Editing an antibody against a DUF5659 domain-containing protein

The target is a DUF5659 domain-containing protein: MSDHREFYMEREKIDYLLEQGYVIKAVTENLSGAFLEFSYTGSNPEQPEVERLHILHPDSRKYFSTILFQQQKKQEIK

The starting binder is an antibody Fv: VH: QVQLVQSGAEVKKPGASVKVSCKAFGYPSDESKSHWVRQAPGQGLEWVGWIKPADGETNYAQKFQGRVTMTRDTSISTAYMELSRLRSDDTAVYYCARDHHELGIWFIWGQGTMVTVSS VL: DIQMTQSPSSVSASVGDRVTIACRASESIESDLNWYQQRPGKAPQLLIYAAFLRRSGVPSRFSGSGSGTDFTLTINSLQPEDFATYYCQQDYSSRRTFGGGTKLEIK

Predicted complex (target, then binder):
């Protein structure tokens, strides 16, 4: 299985949560990789308020860092 | 999954007003903006403005200032766009779209509402 | 408001071709540039955001690049389903603006 496929799968997980109305609220990085905490911003009581992803691929880390930057920048434009 | 369903087609005379609705299903955040975009037949996309359901804040394209009013009813998850003093060149499909609360990008669009203005 | 200039206005191409569409902003929009695909009779669909990030499910033959004022959308190895109209759109400003569109037609 190619390294490219592993990045694509991790990115798909991040994108799925973003499209469901989650935002990245916290990142914890250690020797085991990056741990993303997502907070739900919608109003569906059936949706989990928090979701977590474990991210390993270096390109996935670049990807969610770009998303975090965009989240902060767009918040300021509001 | 969020889905946007718009009100049906409208036929109006010049000088009248039209009010198009956009109902959201899937419990989107009230902090995400409802955007409106129109497209005249055979023409490109033109941004009209947005409304934020949480507080009713609006922002309109310069071209539509004074003729467009956007409102919402959060109890039924519905945004509205009203365009007054209609002219024949307001004939277009009017789309709503909902942005991501913090990214501002538009993952979901409504199906469009045809508004025809003719004598 | 920020003006978006898109070129060309139309392109005639064959299946398998590479097509590049340009978009220029009247002032810097950093990387706050989105690309949409619109098939006849359908609502626009987001392809690329933040200049180069493909939306989930968008084929890898679509790529975006650029920053500041000059942006491109490239479609490698055109497929029959890619014949549509493409729009760029800035979201740097609260007041969004679209490019004029590029209609991609089969040769």
């Amino acid at each position: 299985m190619s390294d490219h496929r592993e990045f694509y799968m991790e990115r798909e997980k991040i994108d799925y949560l973003l499209e469901q109305g989650y935002v990245i609220k916290a990142v914890t990085e250690n020797l085991s990789g990056a741990f993303l905490e997502f907070s739900y911003t919608g109003s569906n009581p059936e949706q989990p308020e928090v979701e977590r992803l474990h991210i390993l691929h270096p390109d996935s880390r670049k990807y969610f860092s770009t998303i975090l930057f965009q989240q902060q920048k767009k918040q300021e434009i509001k | 999954q969020v889905q946007l369903v718009q009100s049906g087609a409208e036929v109006k005379k010049p000088g009248a007003s039209v009010k198009v609705s956009c109902k959201a299903f899937g419990y989107p955040s009230d902090e995400s903006k409802s955007h409106w975009v129109r497209q005249a037949p055979g023409q490109g996309l033109e941004w009209v403005g947005w409304i934020k359901p949480a507080d009713g804040e609006t922002n309109y394209a310069q071209k539509f200032q004074g003729r467009v009013t956007m409102t919402r009813d959060t109890s039924i998850s519905t945004a509205y766009m009203e365009l007054s003093r209609l002219r024949s060149d307001d004939t277009a499909v009017y789309y709503c779209a909902r942005d991501h609360h913090e990214l501002g990008i538009w993952f979901i669009w409504g199906q469009g509402t045809m508004v025809t203005v003719s004598s | 408001d920020i003006q978006m200039t898109q070129s060309p206005s139309s392109v005639s191409a064959s299946v398998g071709d590479r097509v590049t569409i340009a978009c220029r902003a009247s002032e810097s929009i950093e990387s706050d540039l989105n690309w949409y695909q619109q098939r006849p009779g359908k609502a626009p669909q987001l392809l690329i955001y933040a200049a180069f990030l493909r939306r989930s499910g968008v084929p890898s033959r679509f790529s975006g690049s650029g920053s500041g004022t000059d942006f491109t959308l490239t479609i490698n190895s055109l497929q029959p389903e890619d014949f549509a109209t493409y729009y760029c759109q800035q979201d740097y400003s609260s007041r969004r603006t679209f490019g004029g569109g590029t209609k991609l037609e089969i040769k």

The site is mostly helical, with a strand and loop edge. The target offers acidic E12, D15 and E19, basic R11, K25, K73 and K74, and nonpolar L18, V23 and I67. Binder residues are marked VH or VL and numbered sequentially along each chain.

All structures and binding effects here are model predictions, and experiments might show otherwise. Each mutant is built on the baseline, the best design so far, and its edits carry forward only if it improves on that design.

Is there any binding benefit from VH K52->P with VL E30->Y? None: predicted binding is worse. VH K52 has no steady contact, while VL E30 forms a salt bridge to target K73 that tyrosine cannot make. Proline might also distort its loop, but the mutant's placement is too uncertain to tell.

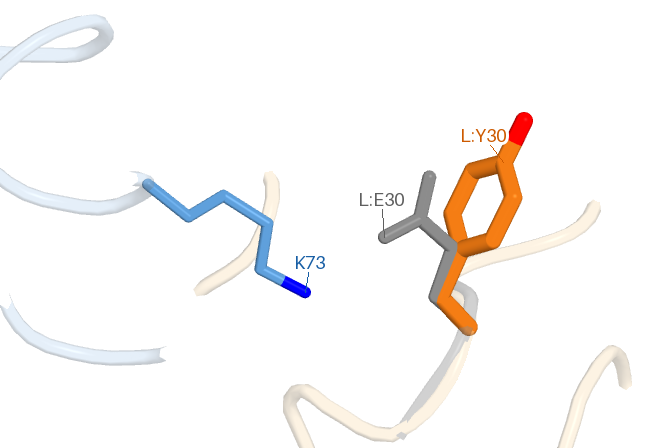
VL E30->Y is laid onto the baseline pose near target K73, with the old side chain gray, the new one orange and the target blue. Here and below, any dashes link polar atoms that lie close in one sampled model; only those that persist from model to model count as bonds in the text.

Do VH E31->K, VH H101->V and VL S94->D help, hurt or do nothing? They help in the model, and all three enter the baseline. VH V101 only grazes target T41, and the other two have no steady contact. Elsewhere, the backbones of VH Q1 and VH L103 gain hydrogen bonds to target Q20 and K74 respectively, while VL S56 loses one to target E12. These shifts do not clearly explain the gain.

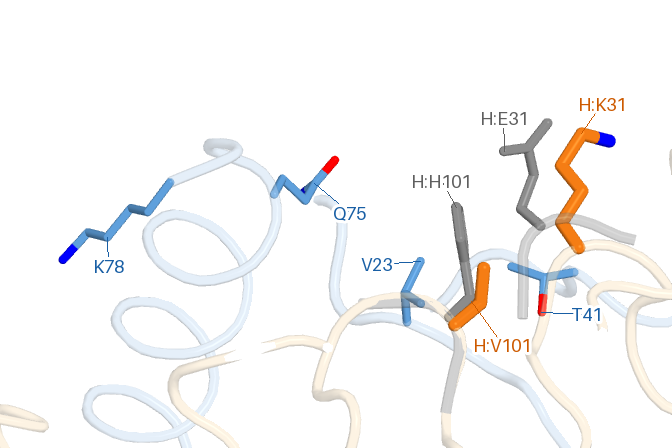
VH H101->V and VH E31->K appear with target V23, T41, Q75 and K78.

Is binding better after VH P28->K, VH H100->N and VH V101->H? No, it is predicted to be far worse, with no reliable pose. VH H100 rests against target L18 and hydrogen-bonds to the backbone of target Y22. The other two positions touch only lightly, so losing that ring is a plausible cause.

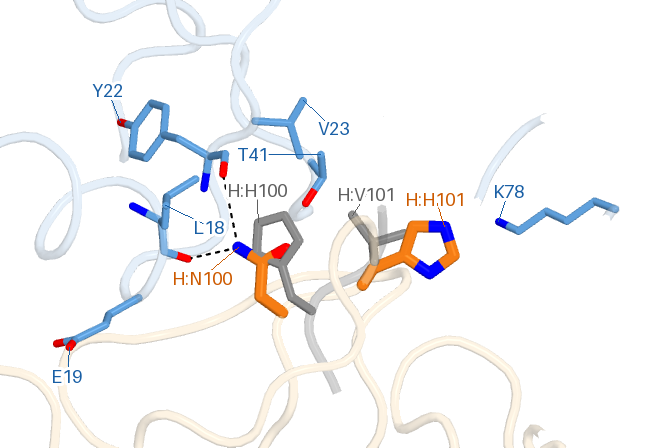
VH H100->N and VH V101->H appear with target L18, Y22 and T41.

Does anything come of VL R55->Y, VL S56->I and VL D91->G? A large predicted loss, and the model cannot place the mutant. VL R55 pairs with target E19, VL D91 with target K74, and VL S56 lies against target D15. Removing both salt bridges probably contributes.

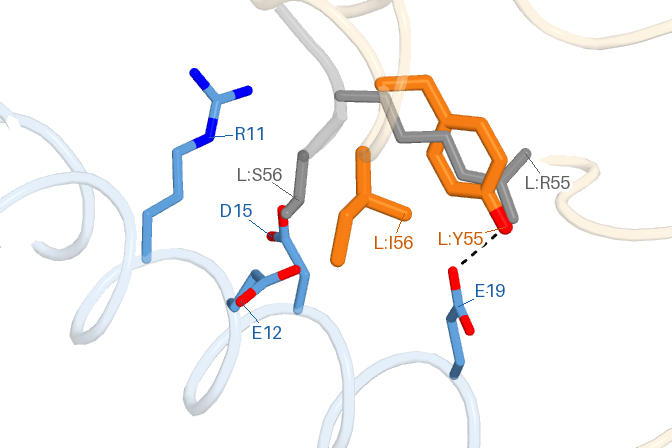
VL S56->I and VL R55->Y appear with target R11, E12, D15 and E19.

How would you rate VH S29->H, VH F107->V and VL D32->Q? They hurt predicted binding badly. In the baseline, VH S29 hydrogen-bonds to the backbone of target T41, VH F107 covers target L18 and E19, and VL D32 pairs with target K73. Without a dependable pose, crowding, lost packing and lost charge all remain possible causes.

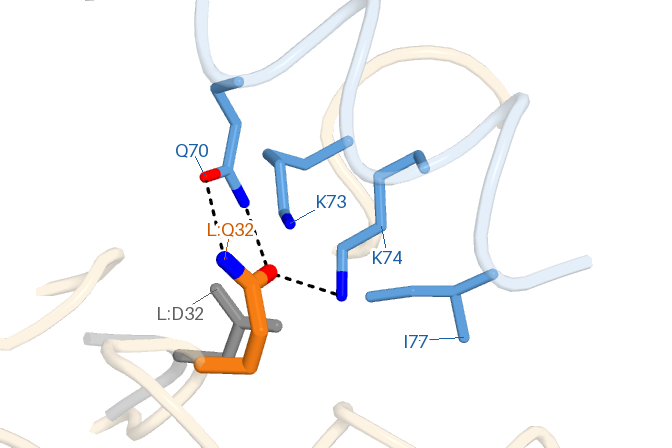
VL D32->Q appears with target Q70, K73 and K74.

Is binding better after VH E102->Y and VH L103->Q, or not? It is predicted to be worse. Tyrosine keeps the packing against target V23, Q71 and Q75 but loses the salt bridge to target K25 and the hydrogen bond to Q71. Leucine nestles among target L18, I67, Q70 and Q71, whereas polar glutamine only skims this patch, suggesting that it suits a nonpolar side chain.

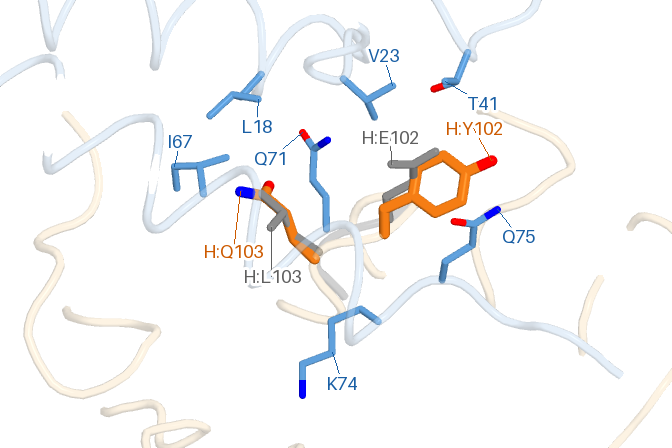
VH E102->Y and VH L103->Q appear with target L18, V23, I67 and Q71.

Any benefit from VH H100->M, VH V101->L and VH I108->H? None: they are a major predicted liability, and the pose is unresolved. Methionine cannot reproduce histidine's hydrogen bond to target Y22, which may matter more than the faint contacts of VH V101 with target T41 and VH I108 with target E19.

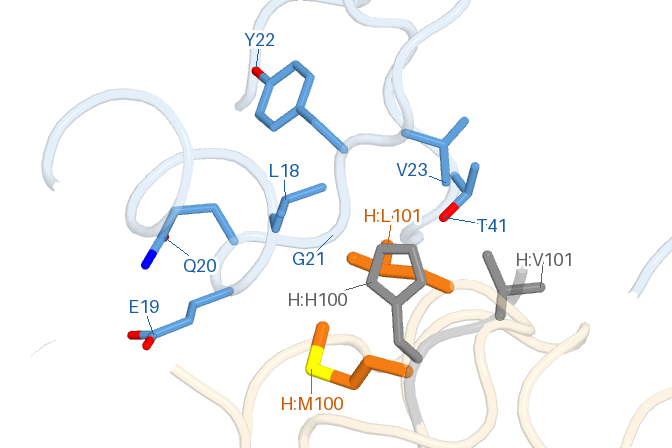
VH V101->L and VH H100->M appear with target L18, Y22 and T41.

Are VH E102->Y and VH L103->Y helpful, harmful or neutral? Very harmful, by prediction. VH Y102 again forfeits the bridge to target K25. VH Y103 still meets target I67 and Q70 but loses leucine's packing on target L18 and Q71 and its backbone bond to target K74. Only VH position 103 distinguishes this from the earlier tyrosine and glutamine pair, so a bulky ring seems to fit even less well than glutamine.

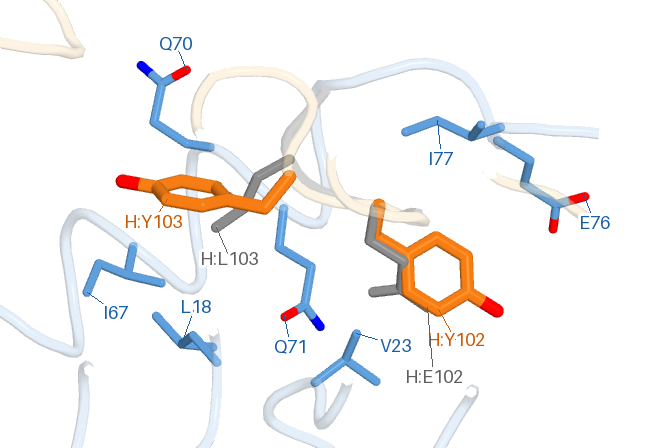
VH L103->Y and VH E102->Y appear with target L18, V23, I67, Q70 and Q71.

Does binding improve with VH V101->L, VH I108->E and VL R55->N? No, it is expected to be far worse, and no trustworthy pose emerges. The VL edit removes the salt bridge to target E19, while VH E108 may put a repelling charge near that same residue.

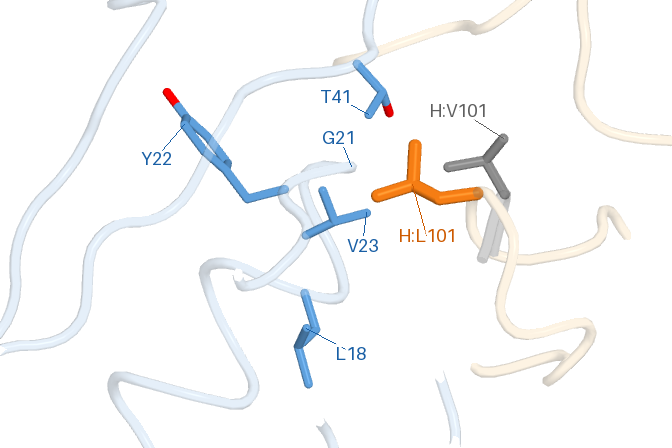
VH V101->L is laid onto the baseline pose near target V23 and T41.

Is there a benefit from VH S29->G and VL S31->R? The model sees little benefit or harm. Glycine gives up serine's hydrogen bond and packing at target T41. VL S31 brushes target K73, while arginine finds no steady partner. VL D32 gains a hydrogen bond to target Q70, so the losses may be minor or offset.

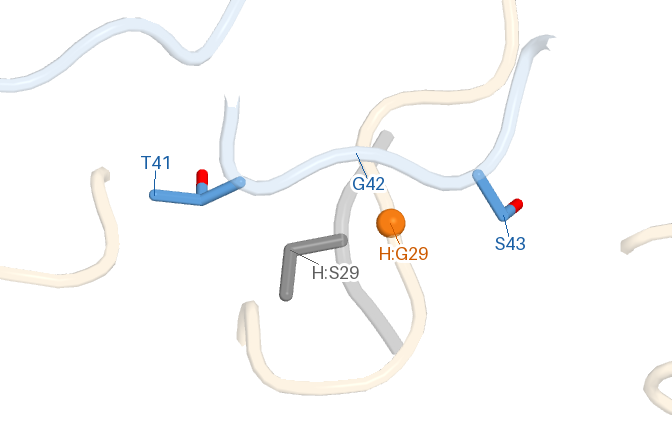
VH S29->G appears with target T41, G42 and S43.

Do VH Y27->L and VL E30->W help or hurt? They hurt predicted binding greatly, leaving the pose uncertain. VH Y27 lies against target S43 and N44, with backbone hydrogen bonds to target Y40 and S43. Leucine may support that loop contact poorly, and tryptophan cannot keep the salt bridge to target K73.

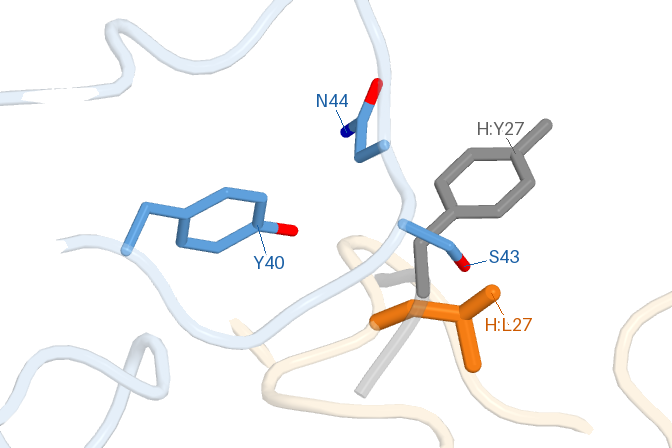
VH Y27->L appears with target Y40, S43 and N44.

Is binding better after VL E30->Q and VL A50->S? It is predicted to stay about the same. Glutamine replaces the salt bridge to target K73 with a hydrogen bond, and serine sits against target Q70 as alanine does. A polar partner for K73 may therefore be enough at VL position 30.

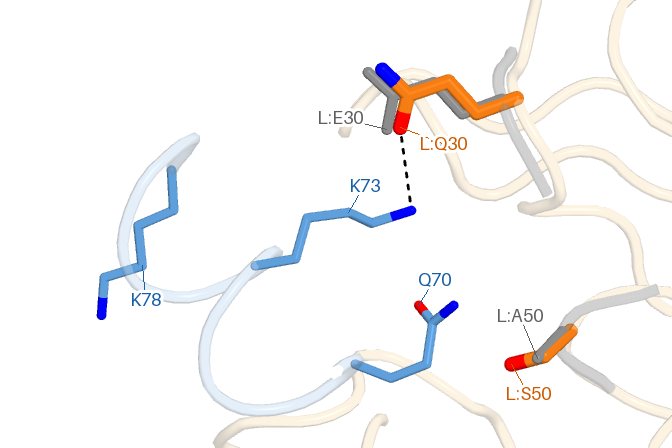
VL E30->Q and VL A50->S appear with target Q70, K73 and K78.

Is anything gained from VL S56->T and VL Y92->F? No real gain or loss is predicted. Threonine, small and polar like serine, stays against target D15, hydrogen-bonds to it and also reaches target E12. VL Y92 has no steady contact, and phenylalanine only brushes target I77.

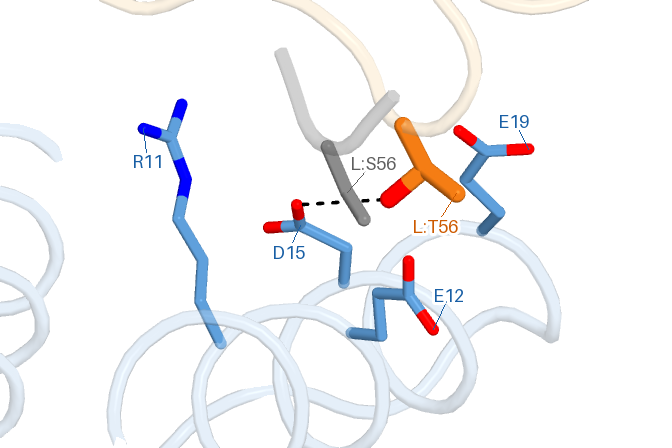
VL S56->T appears with target R11, E12, D15 and E19.

How do VH P28->L, VH H100->R and VL R54->V rate? They hurt severely in the model, which settles on no pose. VH P28 only grazes the target, and VL R54 bonds through its backbone to target R11 despite their like charges. A long arginine may not fit where VH H100 meets target L18 and Y22, though the effects cannot be separated.

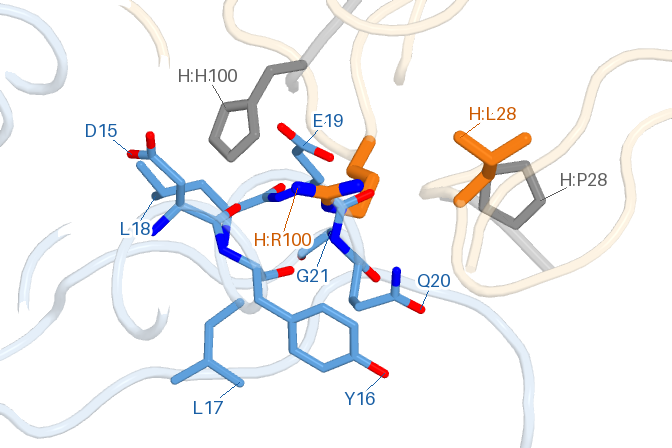
VH H100->R and VH P28->L are laid onto the baseline pose with target D15, L18 and E19.

Is binding better with VH E102->W and VL D91->E, or not? It is predicted to be far worse, without a credible pose. Tryptophan removes the charge that pairs with target K25. Glutamate keeps the charge facing target K74, but its extra length may spoil that bridge.

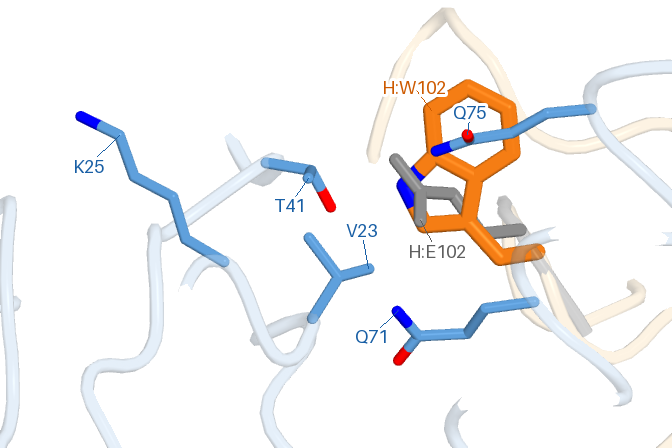
VH E102->W appears with target V23, K25, Q71 and Q75.

Any binding benefit from VH V101->N, VL S56->Y and VL D91->L? None: the predicted loss is large and the placement unclear. Leucine cannot keep the salt bridge to target K74, and tyrosine may crowd the spot where serine meets target D15.

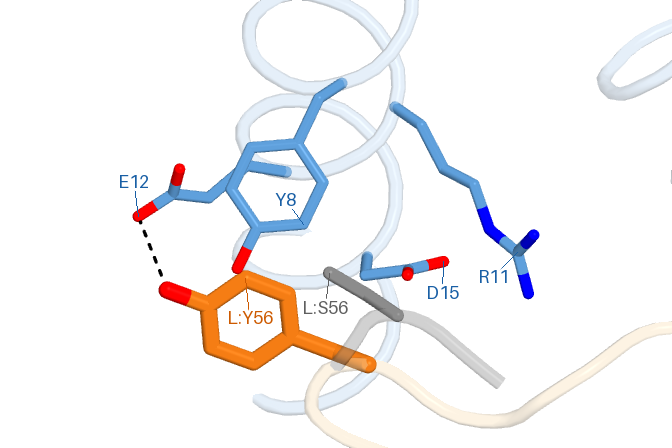
VL S56->Y appears with target Y8, R11, E12 and D15.

Do VL S31->T and VL R54->V help, hurt or do nothing? They help predicted binding greatly, and both enter the baseline. Where serine only brushes target K73, threonine hydrogen-bonds to target Q70, as VL D32 now does too. Valine keeps the backbone bond to target R11 while removing a positive charge beside it. Either change could account for the gain. The earlier loss in a mutant containing VL R54->V probably comes from its VH edits.

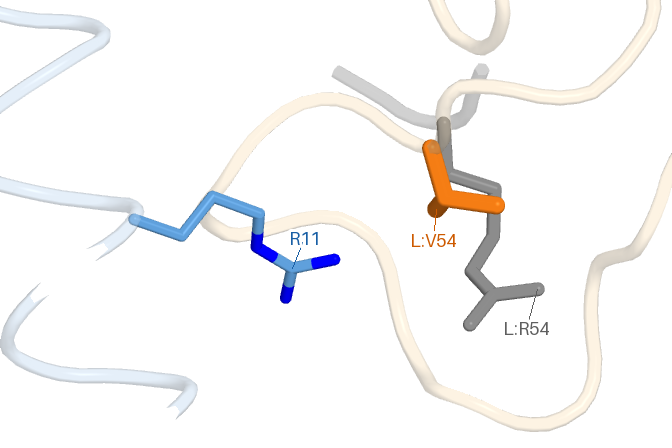
VL R54->V appears with target R11.

The best design carries VH E31->K, VH H101->V, VL S31->T, VL R54->V and VL S94->D, and is predicted to bind far better than the start: VH: QVQLVQSGAEVKKPGASVKVSCKAFGYPSDKSKSHWVRQAPGQGLEWVGWIKPADGETNYAQKFQGRVTMTRDTSISTAYMELSRLRSDDTAVYYCARDHVELGIWFIWGQGTMVTVSS VL: DIQMTQSPSSVSASVGDRVTIACRASESIETDLNWYQQRPGKAPQLLIYAAFLVRSGVPSRFSGSGSGTDFTLTINSLQPEDFATYYCQQDYSDRRTFGGGTKLEIK

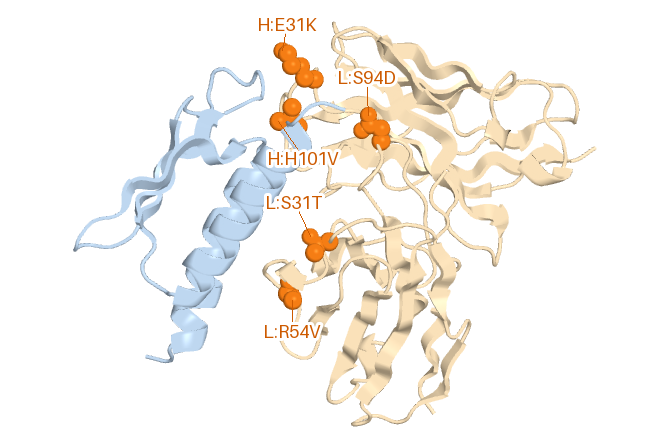
The final complex shows the target in pale blue, the binder in pale orange and the changed side chains as orange spheres.

What, then, does this target want? Since every mutant combines edits, the preferences are inferences. In the VH CDR3 loop, the predictions favor histidine at 100 against target L18 and Y22, glutamate at 102 facing target K25, leucine at 103 between target L18 and I67, and phenylalanine at 107 over target L18 and E19. Aromatic VH Y27 holds the target's loop edge.

On VL, they favor complementary charges: VL R55 opposite target E19, VL D32 opposite target K73 and VL D91 opposite target K74. They also favor an acid or amide at VL 30, small polar side chains at VL 31 and 56, and an uncharged one at VL 54. They argue against a like charge beside target R11, bulky rings at VH 102 and 103, replacing VH H100, and giving up the salt bridges to target E19, K25 and K74.